The starting design was a 113-residue nanobody that sat against a short helix and the nearby loops of its target, a redox-active protein from Brachyspira. All structures and binding outcomes here were computed with a model, not measured.

Target sequence: MTLYEYLYSGFGKAEDLNCAEKMLYGANKVYELGINRNDLKLAAGFGGGMAVGITCGILTGGIMAFAKAFIEDRGHEGTLLKEIEAEYINKFNDKMNSINCDYLVEHYRDEEKGCDYLIFEAAKIFDELMEKYKDYRKN

Starting nanobody: EVQLVESGGGVVQPGGSLRLSCVASRIGAYLGVMAWYRQTPGNQRDWLATINRLGRTSYADSVKGRFTVSRDNAKNTVYLQMNSLRPEDTALYYCRDLMNGYWGQGTLVTVSS

In silico complex, binder last:
């Protein structure tokens, strides 16, 4: 099962998760990242574009998941995580024309479905990159 | 739940100005990315302006240069300053919480000689 399929099935709606939490909690389940439940709470702070309408929580939540998957010890150990992050952000930005929550909610948020379109498109990109780099996972 | 309340609408002559306010009804409500819309009878609501919590703004071409969106985060209030008003600006004006999808009730602006 992919992250896209898991989120499309409705994961995170009953739990009232924000966009960053949906991405991190969902990826943790689907890709068995091994993040314990208490530590998943770190994603809470990235919703609403870091509360102020800047960087989208769908992106920051995905980045936290990539870090868990691809880092052995620390961010400066190599360049792979930065390469994956850049690819994720660039593909999302090329498709959506922004990485910022204020623009994205203005252009894509639906009255009934909220940010689901954004979440599903980002999840597809996330799944693609997890497959592309699967042999490099550390966790 | 948060209720948004617009005020400041009224009747004004062409060329005049009005300042609309939008306040969250519940004390302690958090307003993130906010927007103004307007609606004329028989039409969809038209987006006018957006402001994030750091004050970054964007505007529809139809109002750019005449309307200014602003906010006072301490008062949990968003404003729309409308200058050089025209008869075509006559509409029901709404504020909206874009992150949560909440709409206000609307305030009527009539531009008439």

Residues are numbered sequentially along each chain, not by an antibody scheme.

The target's helix presented D102, V105 and E106. The binder's V33 and L98 lay against V105, its N52 and R56 engaged D102, and its T50, S58 and W47 met E106. To one side, the binder's Y30, R53, L54 and M99 touched the target loop carrying G48, A51 and V52. To the other, the backbone of binder residues 98 and 99 hydrogen-bonded to the target's R109, while the binder's R96 and W103 held the target's E111.

Each variant was built on the current lead, initially this design, and compared with it.

## Variant 1: Y30R and G101S

Together, Y30R in CDR1 and G101S in CDR3 probably left the binder holding the target far less tightly. The model could not place the variant with confidence. Y30 had rested on the target's A51 and hydrogen-bonded to its backbone, whereas G101 had only grazed the target's R109 and E111. Trading a flat ring for a flexible, charged chain may have removed useful packing, although the serine could also have contributed.

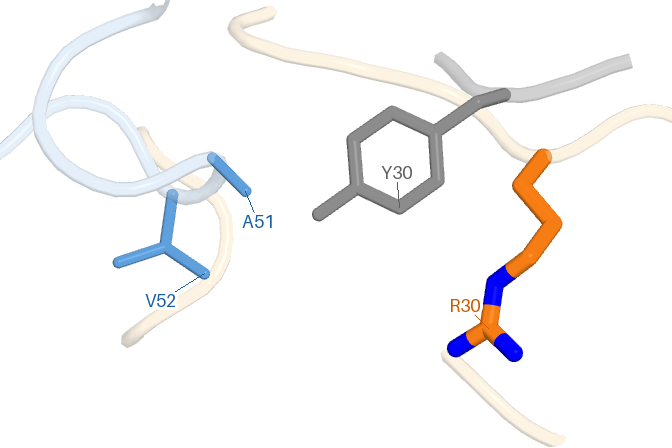
Y30R beside target A51 and V52, with the old side chain in gray, the new one in orange and target residues in blue. Throughout, dashed lines are the polar contacts of just the one model drawn; the discussion ignores those that don't recur across predictions.

## Variant 2: Y30I and L98I

The predicted call for Y30I with L98I was sharply reduced binding. Again, no reliable pose emerged. Isoleucine at 30 lacked both the ring and the hydroxyl that tyrosine had offered the target's A51. In CDR3, L98 had covered the target's V105 and E106, and isoleucine moved the side-chain branch closer to the backbone. Either change might have spoiled the fit.

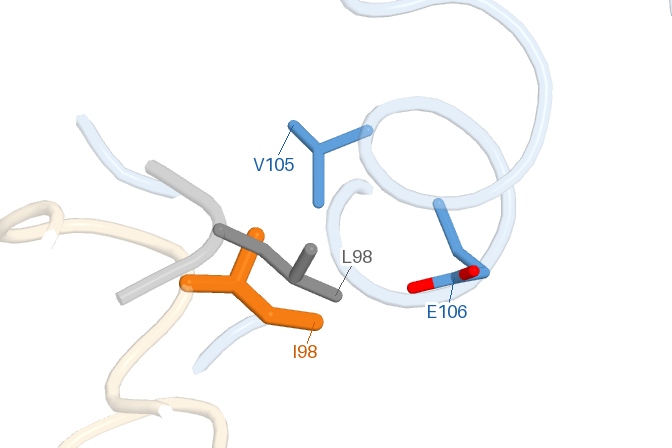
L98I with target V105 and E106.

## Variant 3: V33H and R56Y

When V33H and R56Y were introduced into the current lead, predicted binding declined steeply. The complex could not be modelled confidently. V33 in CDR1 had fitted against the target's D102 and V105, a spot that may not suit a larger, polar ring. R56 in CDR2 had leaned on the target's N100 and formed a salt bridge with D102, which a neutral tyrosine could not reproduce.

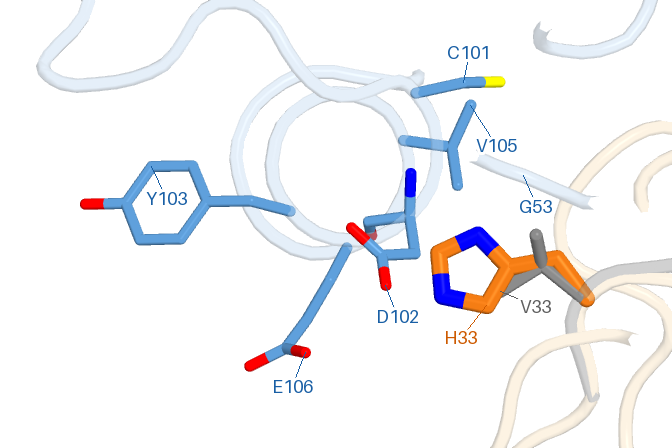
V33H laid onto the earlier design's pose, near target C101, D102 and V105.

## Variant 4: Y30F and N100E

With Y30F and N100E engineered in, the binder was expected to be an essentially unchanged partner, so the current lead stayed. F30 still lay against the target's A51 but, lacking a hydroxyl, lost the hydrogen bond. This suggested that the ring mattered more than that bond. At the binder's position 100 in CDR3, glutamate only brushed the target's R109, as asparagine had, and the new negative charge found no salt bridge.

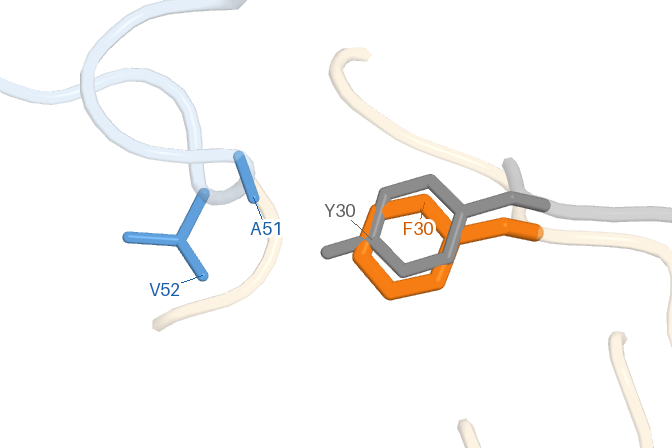
Y30F next to target A51 and V52.

## Variant 5: L54P and L98F

According to the prediction, the L54P and L98F variant bound much worse than the current lead. Its position on the target was uncertain. L54 in CDR2 had made a hydrophobic contact with the target's V52, and proline both shortens that reach and constrains the backbone. Phenylalanine may also have been too bulky for the place L98 occupied on the target's V105 and E106.

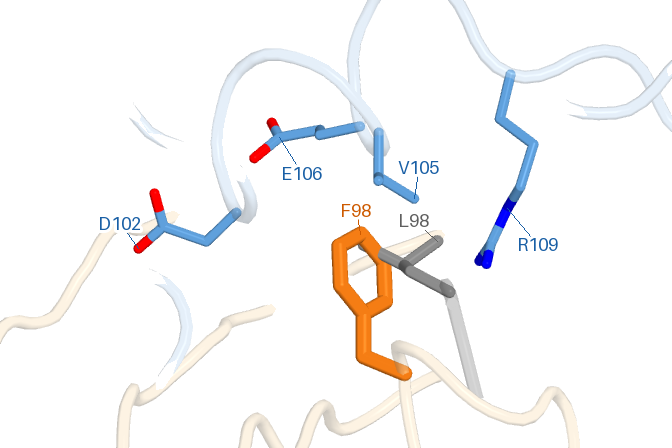
L98F among target D102, V105, E106 and R109.

## Variant 6: Y30W and M99Q

Y30W and M99Q probably left the binder gripping the target more tightly, and this variant became the current lead. W30 preserved both the packing on the target's A51 and the hydrogen bond to its backbone, as suits a broad ring with its own NH donor. In CDR3, M99 had rested on the target's G48. Q99 instead hydrogen-bonded to that residue's backbone and lay against the target's C101 and V105, while keeping the main-chain bond to R109. The larger ring, the new contacts or both could have supplied the gain.

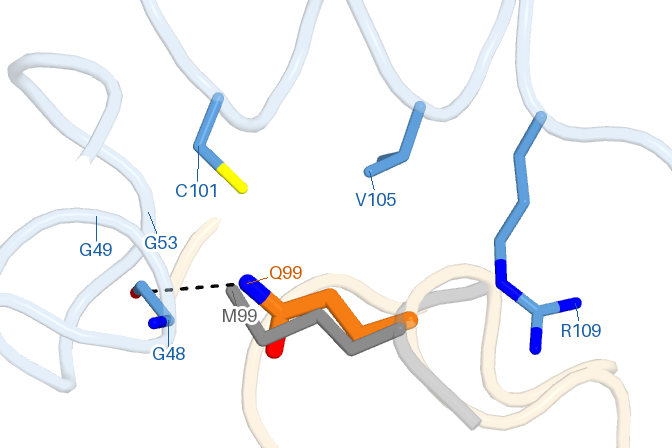
M99Q with target G48, C101, V105 and R109.

## Variant 7: N52H and R53M

For N52H with R53M, both in CDR2, the prediction was a large loss of binding. No dependable pose was found. N52 had hydrogen-bonded to the target's D102 and sat closely against it, so a bulkier histidine may not have fitted. R53 had lain on the target's V52 and shared a backbone-to-backbone hydrogen bond with it. Methionine could in principle do both, but it removed a positive charge near an acidic part of the target.

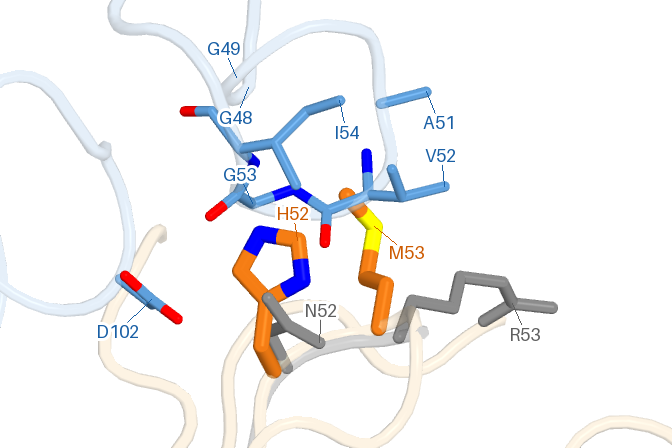
N52H and R53M laid onto the earlier design's pose, by target V52, G53 and D102.

## Variant 8: R96K and G101L

When R96K and G101L entered CDR3, modelled binding improved, and both were carried forward in the current lead. R96 had formed a salt bridge with the target's E111 but also sat close to the positively charged R109. K96 kept the bridge without that close approach. Meanwhile, L101 packed against the target's R109 and E111, which glycine had hardly reached. Long charged side chains have hydrocarbon stems that a leucine can cover, so added packing and reduced repulsion were both plausible explanations.

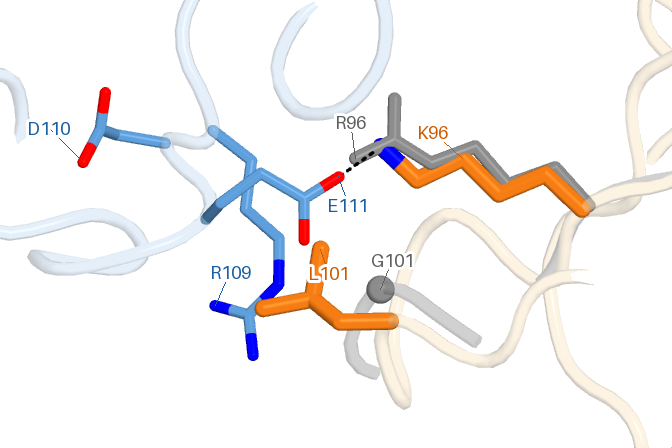
G101L and R96K facing target R109, D110 and E111.

## Variant 9: K96P and L98I

Given K96P and L98I, the binder was predicted to become a far looser partner. P96 lost the salt bridge to the target's E111 and made no lasting contact in its place. I98 retained leucine's contacts with the target's V105, E106 and R109, and the binder's Q99 gained some packing on the target's G48. The proline was therefore the likelier cause, through lost charge or a distorted CDR3, although it was not tested alone.

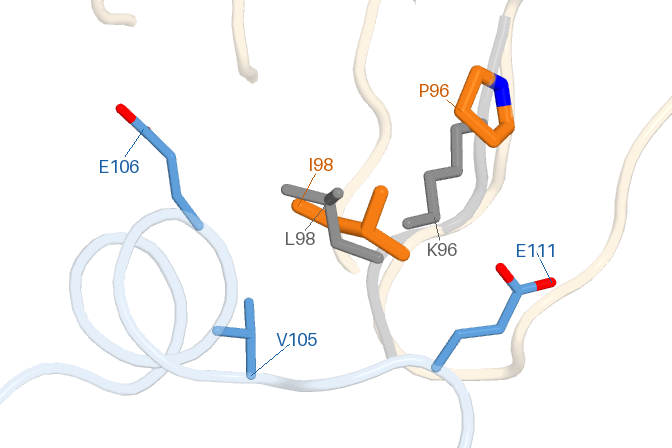
L98I and K96P with target V105, E106 and E111.

## Variant 10: R53F and Q99E

The model had the R53F and Q99E variant binding far worse than the current lead. It could not settle on a trustworthy pose. Glutamate resembles glutamine in shape, but it cannot ordinarily donate a side-chain hydrogen bond to the backbone of the target's G48, and it would have put a charge against C101 and V105. Phenylalanine also replaced the flexible R53 with a rigid ring beside the target's V52. Either could have been costly.

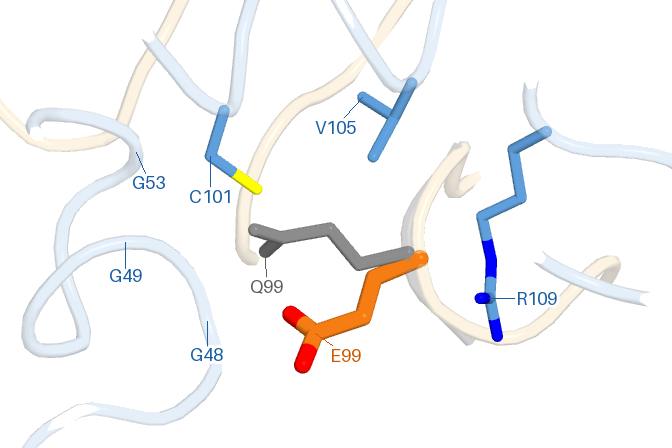
Q99E laid onto the earlier design's pose, near target G48, C101, V105 and R109.

## Variant 11: V33I and Q99I

V33I and Q99I probably tightened the binder's hold, making this variant the current lead. With one extra carbon, I33 kept valine's contacts with the target's D102 and V105 and also reached G53 and C101. The binder's N52 gained a hydrogen bond to the backbone of the target's G53. I99, however, gave up glutamine's side-chain contacts and kept only the backbone bond to the target's R109. Better filling between the target's loop and helix by I33 was the most visible explanation, but the two mutations were not separated.

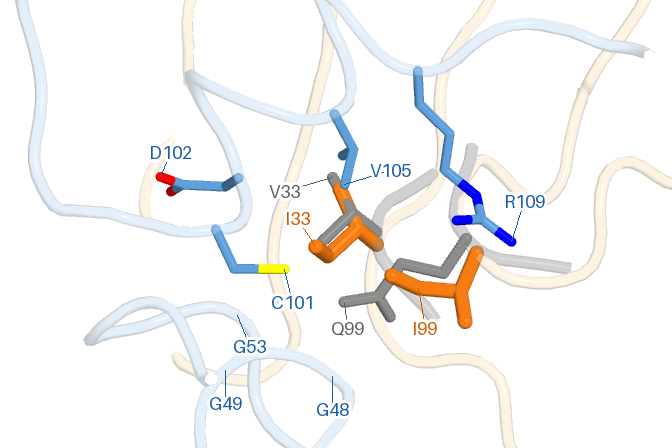
Q99I and V33I among target G48, G53, C101, D102, V105 and R109.

## Variant 12: I33L and R53S

The computed verdict on I33L with R53S was greatly reduced binding. The variant had no convincing placement. Leucine matches isoleucine in size but branches farther out, so it may have fitted poorly among the target's G53, C101, D102 and V105. Serine removed most of the side chain that R53 had laid on the target's V52. Position 53 had now changed in three unsuccessful variants, though always alongside another mutation.

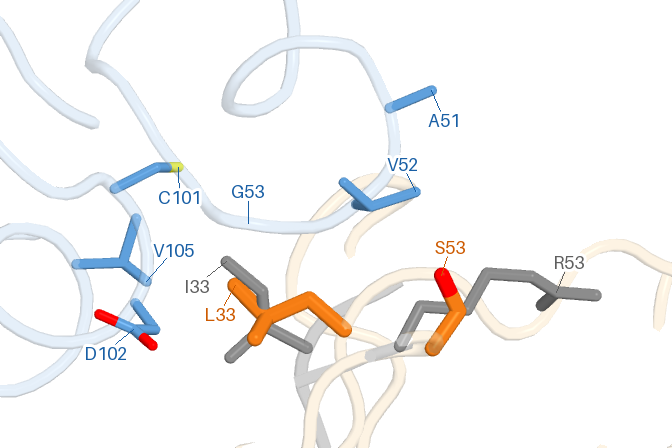
I33L and R53S near target V52, G53, C101, D102 and V105.

## Variant 13: T50H and R56E

With T50H and R56E introduced into CDR2, predicted binding declined. H50 touched the target's D102 and E106 but lost threonine's hydrogen bond to E106. E56 replaced the salt bridge to D102 with two negative charges close together. The binder's S58 also lost its bond to E106, and its N52 lost the bond to the target's G53. New packing, by the binder's N52 on G53 and its L54 on the target's I54, apparently did not make up for the weakened polar network.

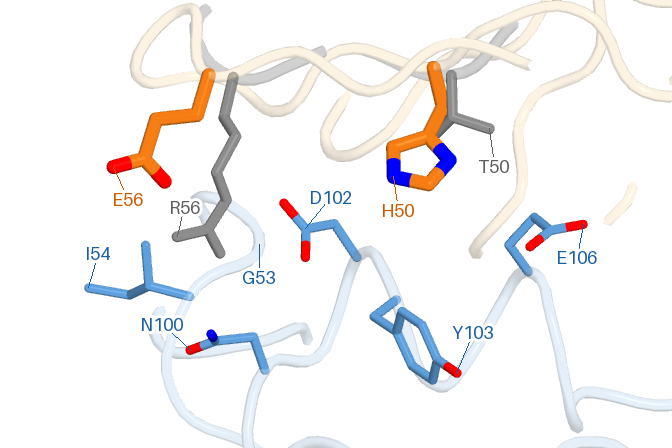
R56E and T50H with target N100, D102 and E106.

## Variant 14: R53G and R56M

Carrying R53G and R56M, the binder was expected to be a much looser partner. Glycine at 53 kept the backbone hydrogen bond to the target's V52 but had no side chain to lay on it. M56 made no persistent contact, giving up both the target's N100 and D102. Although the binder's L54 picked up the target's I54, its T50, N52 and S58 each lost a hydrogen bond. The two arginines, singly or together, seemed to help seat the whole of CDR2.

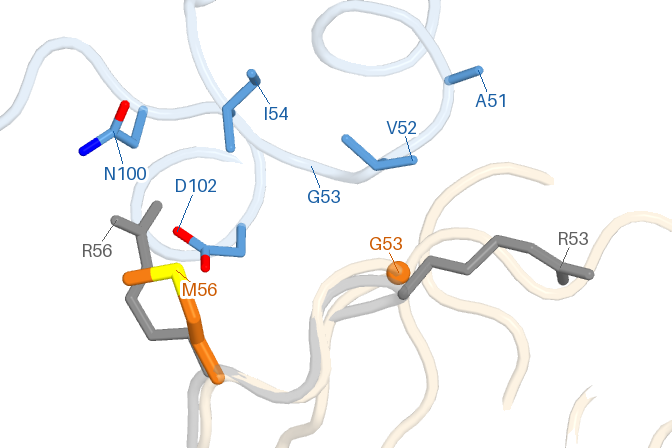
R53G and R56M beside target V52, I54, N100 and D102.

## Variant 15: L98V and I99F

By the prediction, the L98V and I99F variant bound far less well than the current lead. The shorter V98 still touched the target's V105 but no longer reached E106. F99 added packing on the target's G48, C101 and V105, yet the binder's L101 lost its contacts with R109 and E111. Both backbone bonds to R109 survived. The smaller residue at 98 or the bulky ring at 99 may have shifted CDR3, trading useful contacts for less valuable ones.

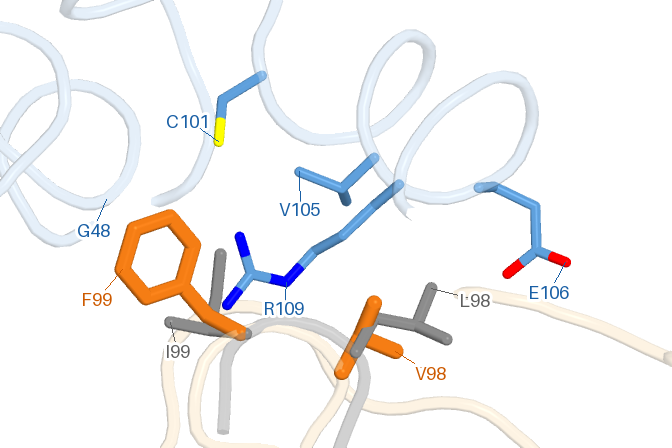
I99F and L98V with target G48, C101, V105, E106 and R109.

## Variant 16: W30Y and I99M

W30Y and I99M, which restored two starting residues, probably left the binder holding the target less tightly. Y30 made the same kinds of contact with the target's A51 as tryptophan had, and M99 touched more of the target than isoleucine had, adding G48, C101 and V105. The contacts thus did not explain the decline. Tryptophan's larger surface may have mattered, since variant 6 also favored it over tyrosine, but position 99 changed both times.

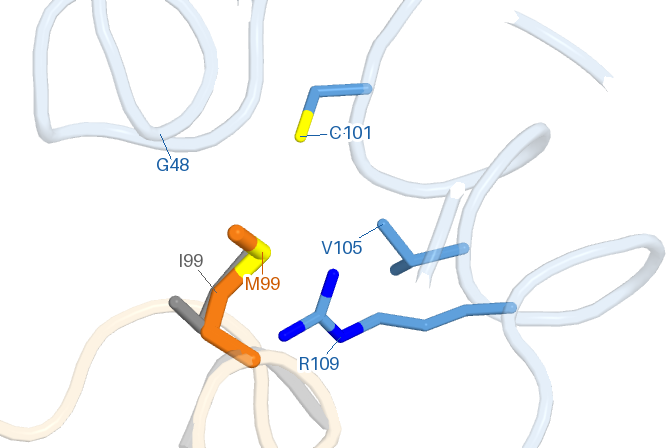
I99M near target G48, C101, V105 and R109.

## What the predictions favored

The best design overall was variant 11, carrying Y30W, V33I, R96K, M99I and G101L relative to the start. It had a confidently modelled interface and was predicted to bind far better than the starting nanobody.

Final nanobody: EVQLVESGGGVVQPGGSLRLSCVASRIGAWLGIMAWYRQTPGNQRDWLATINRLGRTSYADSVKGRFTVSRDNAKNTVYLQMNSLRPEDTALYYCKDLINLYWGQGTLVTVSS

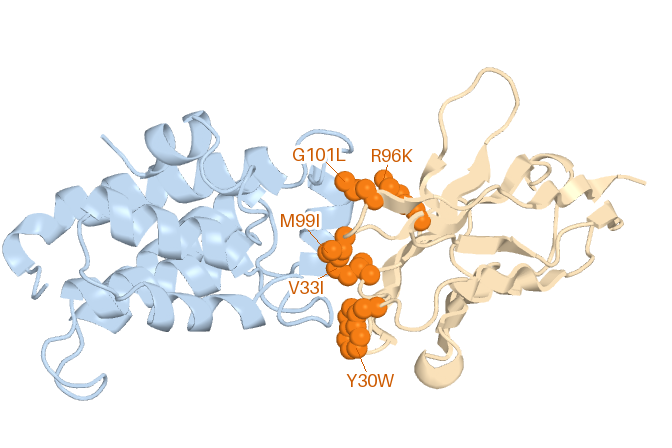
The whole final complex, with the target in pale blue, the binder in pale orange and side chains that differ from the start as orange spheres.

Because mutations came in pairs, the preferences at individual positions remain inferences. On the target's loop and helix, the predictions favored well-fitted hydrophobic side chains: an aromatic ring at binder position 30, probably tryptophan, against A51; isoleucine at 33 between G53 and the helix; and leucine at 98 over V105 and E106. The best design also kept the binder's R53 and L54 on the target's V52. Position 99 accepted methionine, glutamine or isoleucine, with the backbone bond to R109 as the constant, and extra contacts there did not reliably help.

For the target's acidic residues, the predictions favored hydrogen-bond donors and positive charges: the binder's N52 and R56 for D102, T50 and S58 for E106, and K96 and W103 for E111, with L101 covering R109 and E111. They argued against removing the arginines at 53 and 56, placing negative charge at 56 or 99, putting proline at 54 or 96, and crowding 33, 50, 52, 98 or 99 with rings.